# Side-chain choices in a minibinder against prefoldin subunit 3

The target was prefoldin subunit 3 from Plasmodiidae: MSFDDLTDNTKSVRNIPGAKFIEHVTEFLQNKNEESILRLARELLLKYKFMEHAFVSRQINTQKKIPELKDALRVVQLLEKRKKIKEKKNLETFFPVEESLYARGIVQKTDKILLWLGANVMVEFPFDEATDLLNQHLERAINLSQEMDNELLWLHEQITTTEINISRIHNYIELKKGMMGKEVDKKTEQVN

The starting design, an 86-residue minibinder, was the first template: GRVLTAYEQRQLAFKRRLRRGKDRFFDLEQSGLDKGSREYKRGVRAIHRDLMEALDEGARELKDLDVRYKYNPKTETLFIRVRPKN

Predicted starting complex, target first:
Amino acid sequence: MSFDDLTDNTKSVRNIPGAKFIEHVTEFLQNKNEESILRLARELLLKYKFMEHAFVSRQINTQKKIPELKDALRVVQLLEKRKKIKEKKNLETFFPVEESLYARGIVQKTDKILLWLGANVMVEFPFDEATDLLNQHLERAINLSQEMDNELLWLHEQITTTEINISRIHNYIELKKGMMGKEVDKKTEQVN
Amino acid sequence: GRVLTAYEQRQLAFKRRLRRGKDRFFDLEQSGLDKGSREYKRGVRAIHRDLMEALDEGARELKDLDVRYKYNPKTETLFIRVRPKN
Repeated sequence: MSFDDLTDNTKSVRNIPGAKFIEHVTEFLQNKNEESILRLARELLLKYKFMEHAFVSRQINTQKKIPELKDALRVVQLLEKRKKIKEKKNLETFFPVEESLYARGIVQKTDKILLWLGANVMVEFPFDEATDLLNQHLERAINLSQEMDNELLWLHEQITTTEINISRIHNYIELKKGMMGKEVDKKTEQVN
Repeated sequence: GRVLTAYEQRQLAFKRRLRRGKDRFFDLEQSGLDKGSREYKRGVRAIHRDLMEALDEGARELKDLDVRYKYNPKTETLFIRVRPKN
């Protein structure tokens, strides 16, 4: 089964083929199985909607990461500043022991920090390297979010085009059935 | 423009490989894959393997660096420490 009749030469940045806009439904359907083309168009719509859902999920995850990276960067910068000014007061924090239960902790003076990079990887960094990594990952998250926004806009256009194609093909098939029905009614029934 | 020695080129290659591995974890976390899925777990294990291989190579080839890592199989946690020697 091929979608070649329903797609054009346009592609998204991620090589997703664009939907063809069918200008003249009658010419397009000439010498084609109309019910098979309608089925393929509906399958194509489902594929676009599945991709839309996946990109939305990625966008949500990326949008959650951005403030986490900003907060981590802020804390690293705070710790670095406290070291540079030789702050004597201890930094206090609250950490969860159980759900809804927190304990008060003292952050020891340090010249290095441990970052949890995800996937159960923890890496020790001096402050300057931690800042560099966090800034780079923040930039990647922002860029990825923008790419997902752009891809979603493009994908919404393909969904709309495919929905229009489906509606026009369906209406043509139903109009053709109605014309055949009127012809049969004339032959089997007296006029009226 | 300063020309880099062969040793300096190896130092840069090592740092780039470690950075790429860290970026791969970031990209995997942003991929939308479910963390319980086989695809996610396979990706994690592949990245762990690649990082440990890079760290082993760095430990052998870069004598000015103290390159260490520990893997805890019970928690499946990889701890990495790279420090200059003196």

The structures and binding effects described here may be plausible, but all were computed and none was measured.

## The binder's first helix and a loop at the rim

The first variant, F26N, was predicted to bind more weakly than the template. On the binder's first helix, F26 had rested against K65, H137, R140 and A141 of the target's helices. With asparagine there, the binder could not be placed reliably on the target. A small polar amide is probably a poor substitute for a ring that can cover an alanine and the hydrocarbon stems of lysine and arginine.

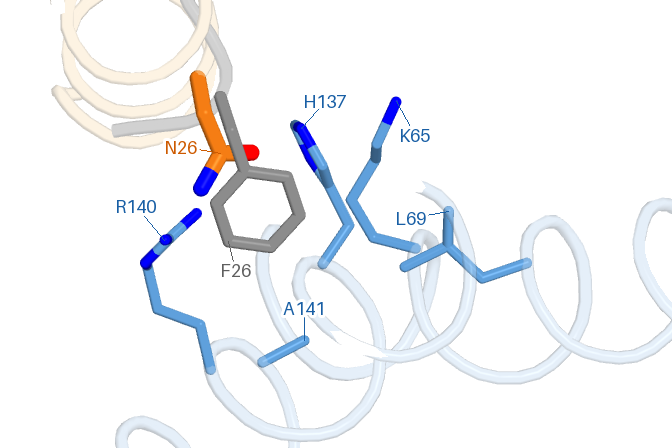
F26N beside target K65, L69, H137, R140 and A141, with the old side chain in gray, the new one in orange and target residues in blue. Only one of the repeated predictions is pictured each time, with dashes for its possible hydrogen bonds; the text counts only contacts that most of the models share.

With Q30H, predicted binding was essentially unchanged. The binder's Q30 had hydrogen-bonded to the side chain and backbone of target T62 while lying against K65 and L144. Histidine touched the same residues without those bonds. Elsewhere, binder E29 gained a salt bridge to target K65, but binder K35 came near that same positive charge, and binder D23 lost its hydrogen bond to target H137. Gains and losses may have cancelled, and the template kept Q30.

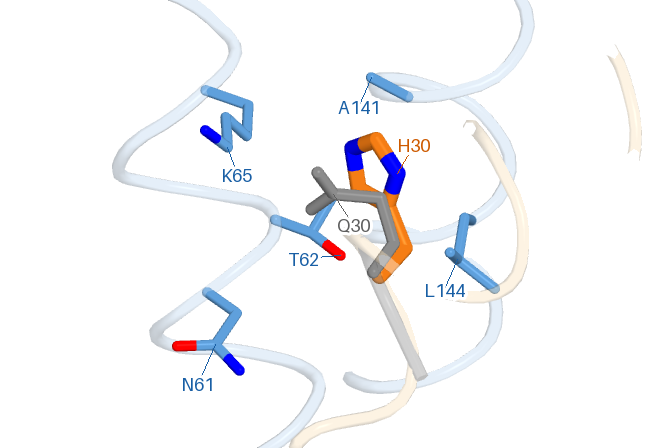
Q30H among target N61, T62, K65, A141 and L144.

F25R was predicted to weaken binding. The binder's F25 had covered target A119, in a loop, and V121, on the adjoining strand. The arginine variant gave no dependable model of the complex, but these nonpolar residues would presumably offer a charged group little in return for shedding its water. The change was dropped.

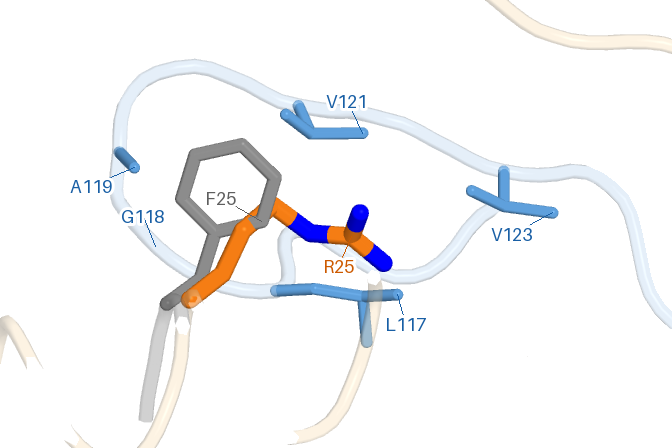
F25R near target L117, G118, A119, V121 and V123.

Predicted affinity held about steady with T75R. Threonine and arginine alike only grazed target N120 from this binder loop, which suggests that the side chain lay too far out to matter much. The template stayed as it was.

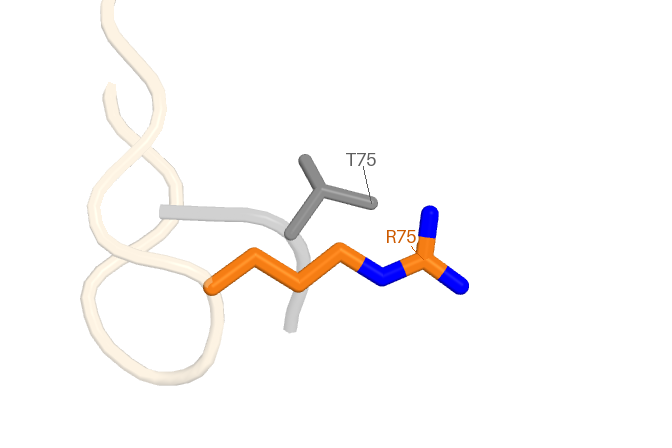
T75R on the binder, with no target residue near enough to be drawn.

Predicted affinity rose with Q30M. Methionine gave up glutamine's hydrogen bonds to target T62 and nestled against T62, K65 and L144. A threonine methyl group, a lysine stem and a leucine make a fairly greasy surface, which probably suited a flexible nonpolar chain better than either glutamine or the rigid, polar histidine. This variant became the template.

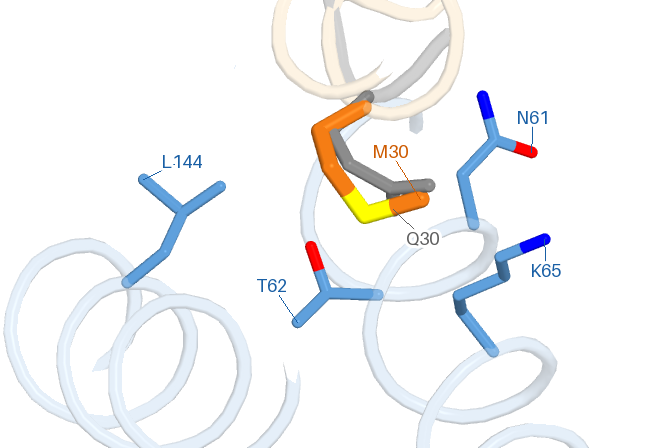
Q30M alongside target N61, T62, K65 and L144.

## Around the target's helices

D27R was predicted to diminish binding sharply. On the binder's first helix, D27 had formed a salt bridge with target R140. The variant had no trustworthy bound arrangement, so its contacts could not be read, but reversing the charge likely replaced attraction with repulsion. The template kept D27.

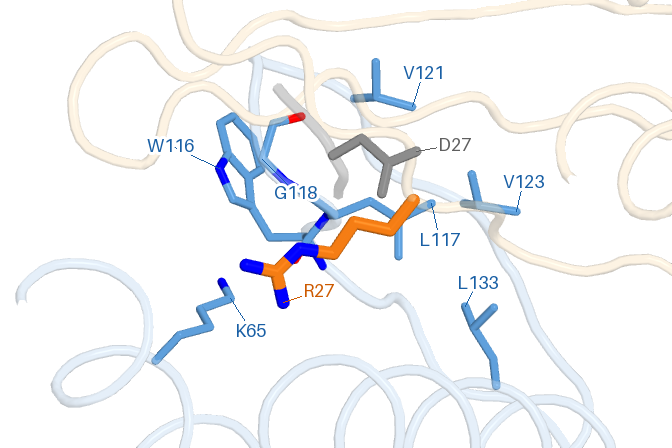
D27R, with the variant laid onto the template's pose and target K65, W116, L117, V121 and L133 among the residues drawn.

Predicted binding was also greatly reduced by D27H, which was likewise set aside. Again the binder could not be positioned with confidence. Histidine is mostly uncharged at neutral pH, so repulsion seems unnecessary to explain the damage at this position: losing aspartate's pairing with target R140 may have been enough.

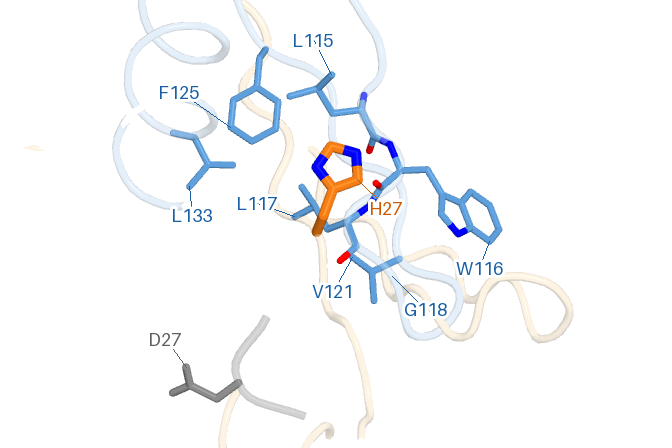
D27H, with the variant superimposed on the template's pose, shown with target residues including L115, W116, L117, F125 and L133.

G32A left predicted binding about where it was. The glycine, in a binder loop, had only brushed target S57, R58 and N61, and alanine just reached N61. The added methyl group apparently found little to bury itself against, and it was not carried forward.

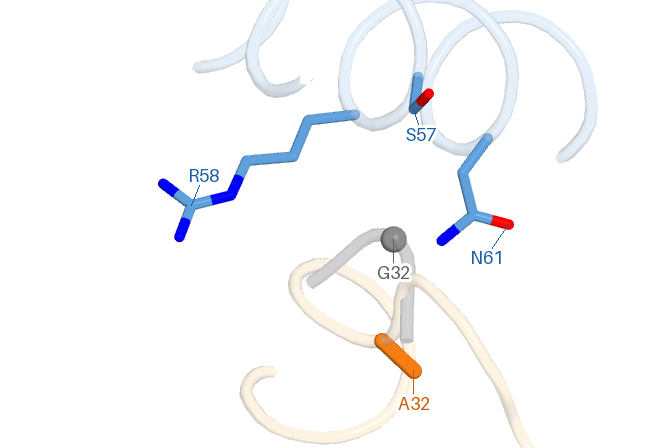
G32A next to target S57, R58 and N61.

Predicted affinity fell steeply with F26V. In the template, the binder's F26 ring lay against target H137, R140 and A141, whereas valine yielded no credible complex. Because valine is nonpolar, this result and F26N together suggest that the site needed the reach and flat face of the ring as well as its hydrophobicity. F26 stayed.

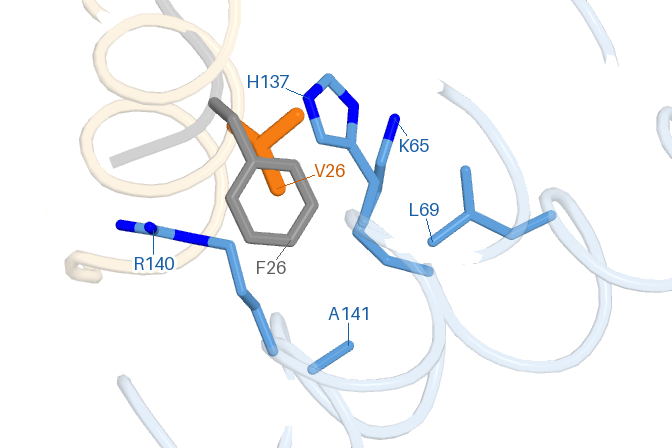
F26V facing target K65, L69, H137, R140 and A141.

The D27E variant was predicted to bind far more weakly, and the template again kept aspartate. Glutamate preserved the negative charge that had paired with target R140, yet no reliable placement emerged. Charge alone therefore could not account for all the changes at this position. Aspartate's shorter reach may have mattered too, although the contacts did not explain so large a loss.

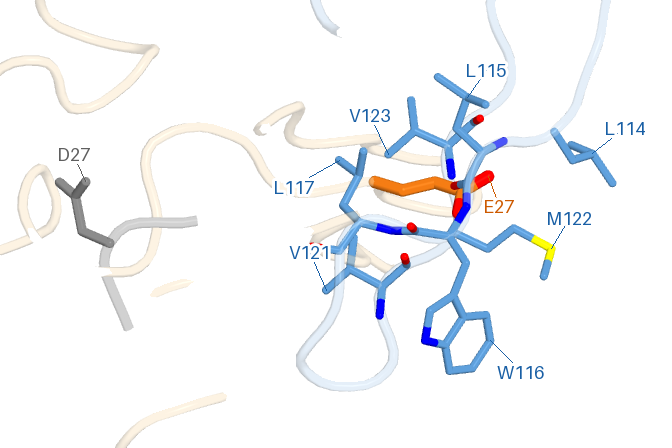
D27E, with the variant overlaid on the template's pose and target L114, W116, L117, V121 and M122 among the residues shown.

## Along the target's strands

K22Y was predicted to boost binding greatly. From the binder's first helix, K22 had leaned on L117, V123 and F125 of the target's strands. Tyrosine met the same residues, and binder F26 gained a contact with target L69. With the partners at position 22 unchanged, the likely explanation was a better chemical match: an aromatic ring covers a hydrophobic patch broadly without bringing a charge to it. The variant, carrying Q30M and K22Y, became the template.

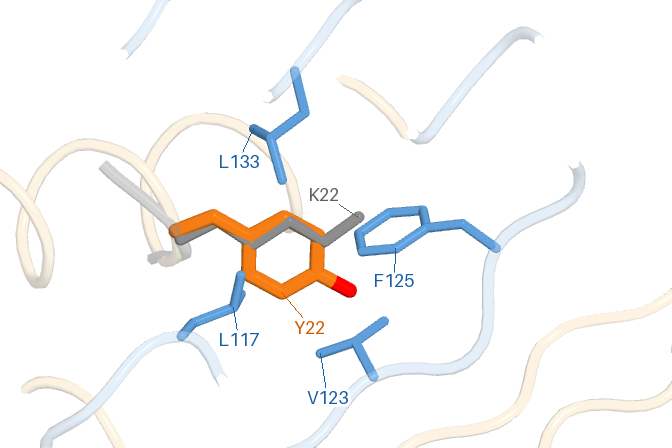
K22Y against target L117, V123, F125 and L133.

Predicted binding was improved by F25V. In this template, the binder's F25 had made close contact only with target A119, whereas valine fitted against L117, G118, A119 and V121. Binder L51 also reached target V121, although binder F26 lost touch with target K65 and L69. The smaller side chain may have let the target's loop and strands settle closer. Thus the same substitution had opposite predicted effects at neighboring positions, which faced different surfaces. V25 joined the template.

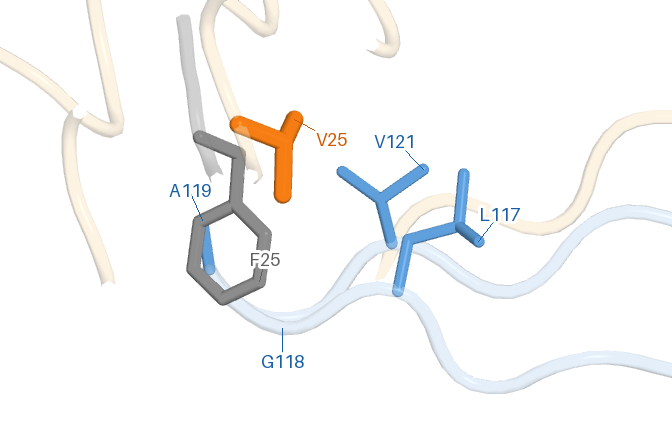
F25V beside target L117, G118, A119 and V121.

V25L made no appreciable difference to predicted affinity. Of valine's partners on the target, leucine retained only V121. Among other shifts, binder L51 drew away from V121, while binder F26 regained target K65 and L69. These movements may have offset one another, and the template kept valine.

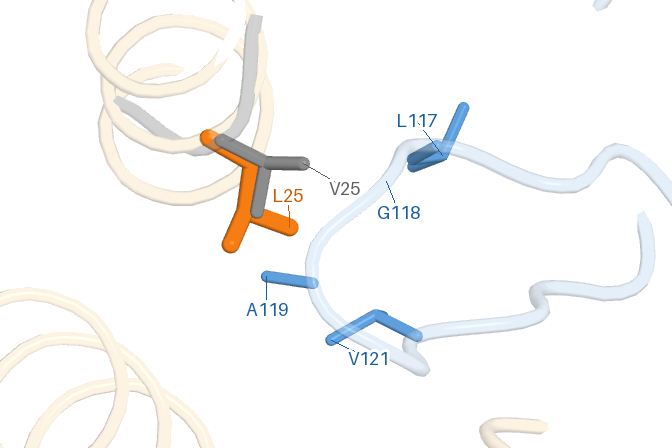
V25L with target L117, G118, A119 and V121.

The H48M variant was predicted to bind about as tightly as the template. On the binder's second helix, H48 had hydrogen-bonded to the backbone of target A119 and touched N120. Methionine lost the bond but lay against N120 and V121, while binder V25 and L51 lost contact with target A119 and V121, respectively. The new nonpolar contacts, including one between binder F26 and target L69, perhaps just repaid those losses. H48 was retained.

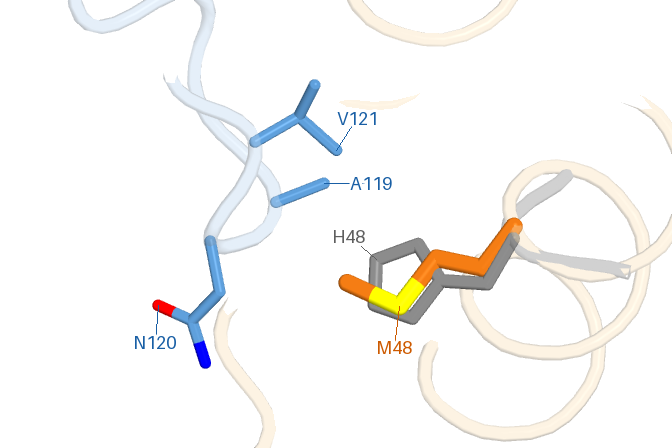
H48M near target A119, N120 and V121.

With R81M, predicted binding was much the same. R81, on the binder's second strand, had rested against target E124 without forming a salt bridge, and methionine did likewise. Binder R83 supplied the charged partner for E124, which may be why the charge at position 81 was dispensable. The change was not adopted.

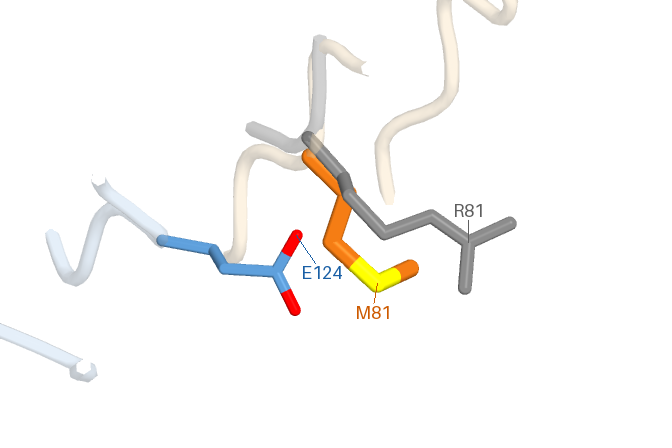
R81M beside target E124.

## The interface as a whole

The highest-ranked design combined K22Y, F25V and Q30M and was predicted to bind far more tightly than the starting design, in a confidently modelled complex.

Its sequence was: GRVLTAYEQRQLAFKRRLRRGYDRVFDLEMSGLDKGSREYKRGVRAIHRDLMEALDEGARELKDLDVRYKYNPKTETLFIRVRPKN

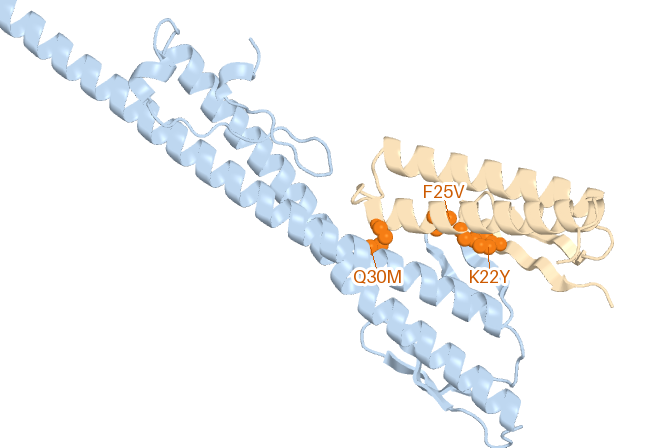
The whole final complex, with the target in pale blue, the binder in pale orange and the side chains that differ from the start as orange spheres.

The predictions favored a first helix whose side chains matched the target's nonpolar patches in size and shape. That meant an aromatic residue at binder position 22 over target L117, V123 and F125, and valine or leucine at 25 beside target V121. It also meant phenylalanine at 26 against target H137, R140 and A141, and a flexible nonpolar chain such as methionine at 30 against target T62, K65 and L144. At 27, aspartate paired with target R140 was strongly preferred to every alternative tried.

Other modelled contacts came from residues that were never varied, so their individual worth remained untested. Binder R19, D23 and R83 formed salt bridges with target D132, R140 and E124, respectively, and binder L78 and I80 paired backbone to backbone with target N120, M122 and E124. Binder positions 32, 48, 75 and 81 each tolerated the one change tried, without a predicted gain.

The predictions argued against a positive charge on the hydrophobic surface facing positions 22 and 25, against a small side chain at 26, and against replacing D27, even with glutamate.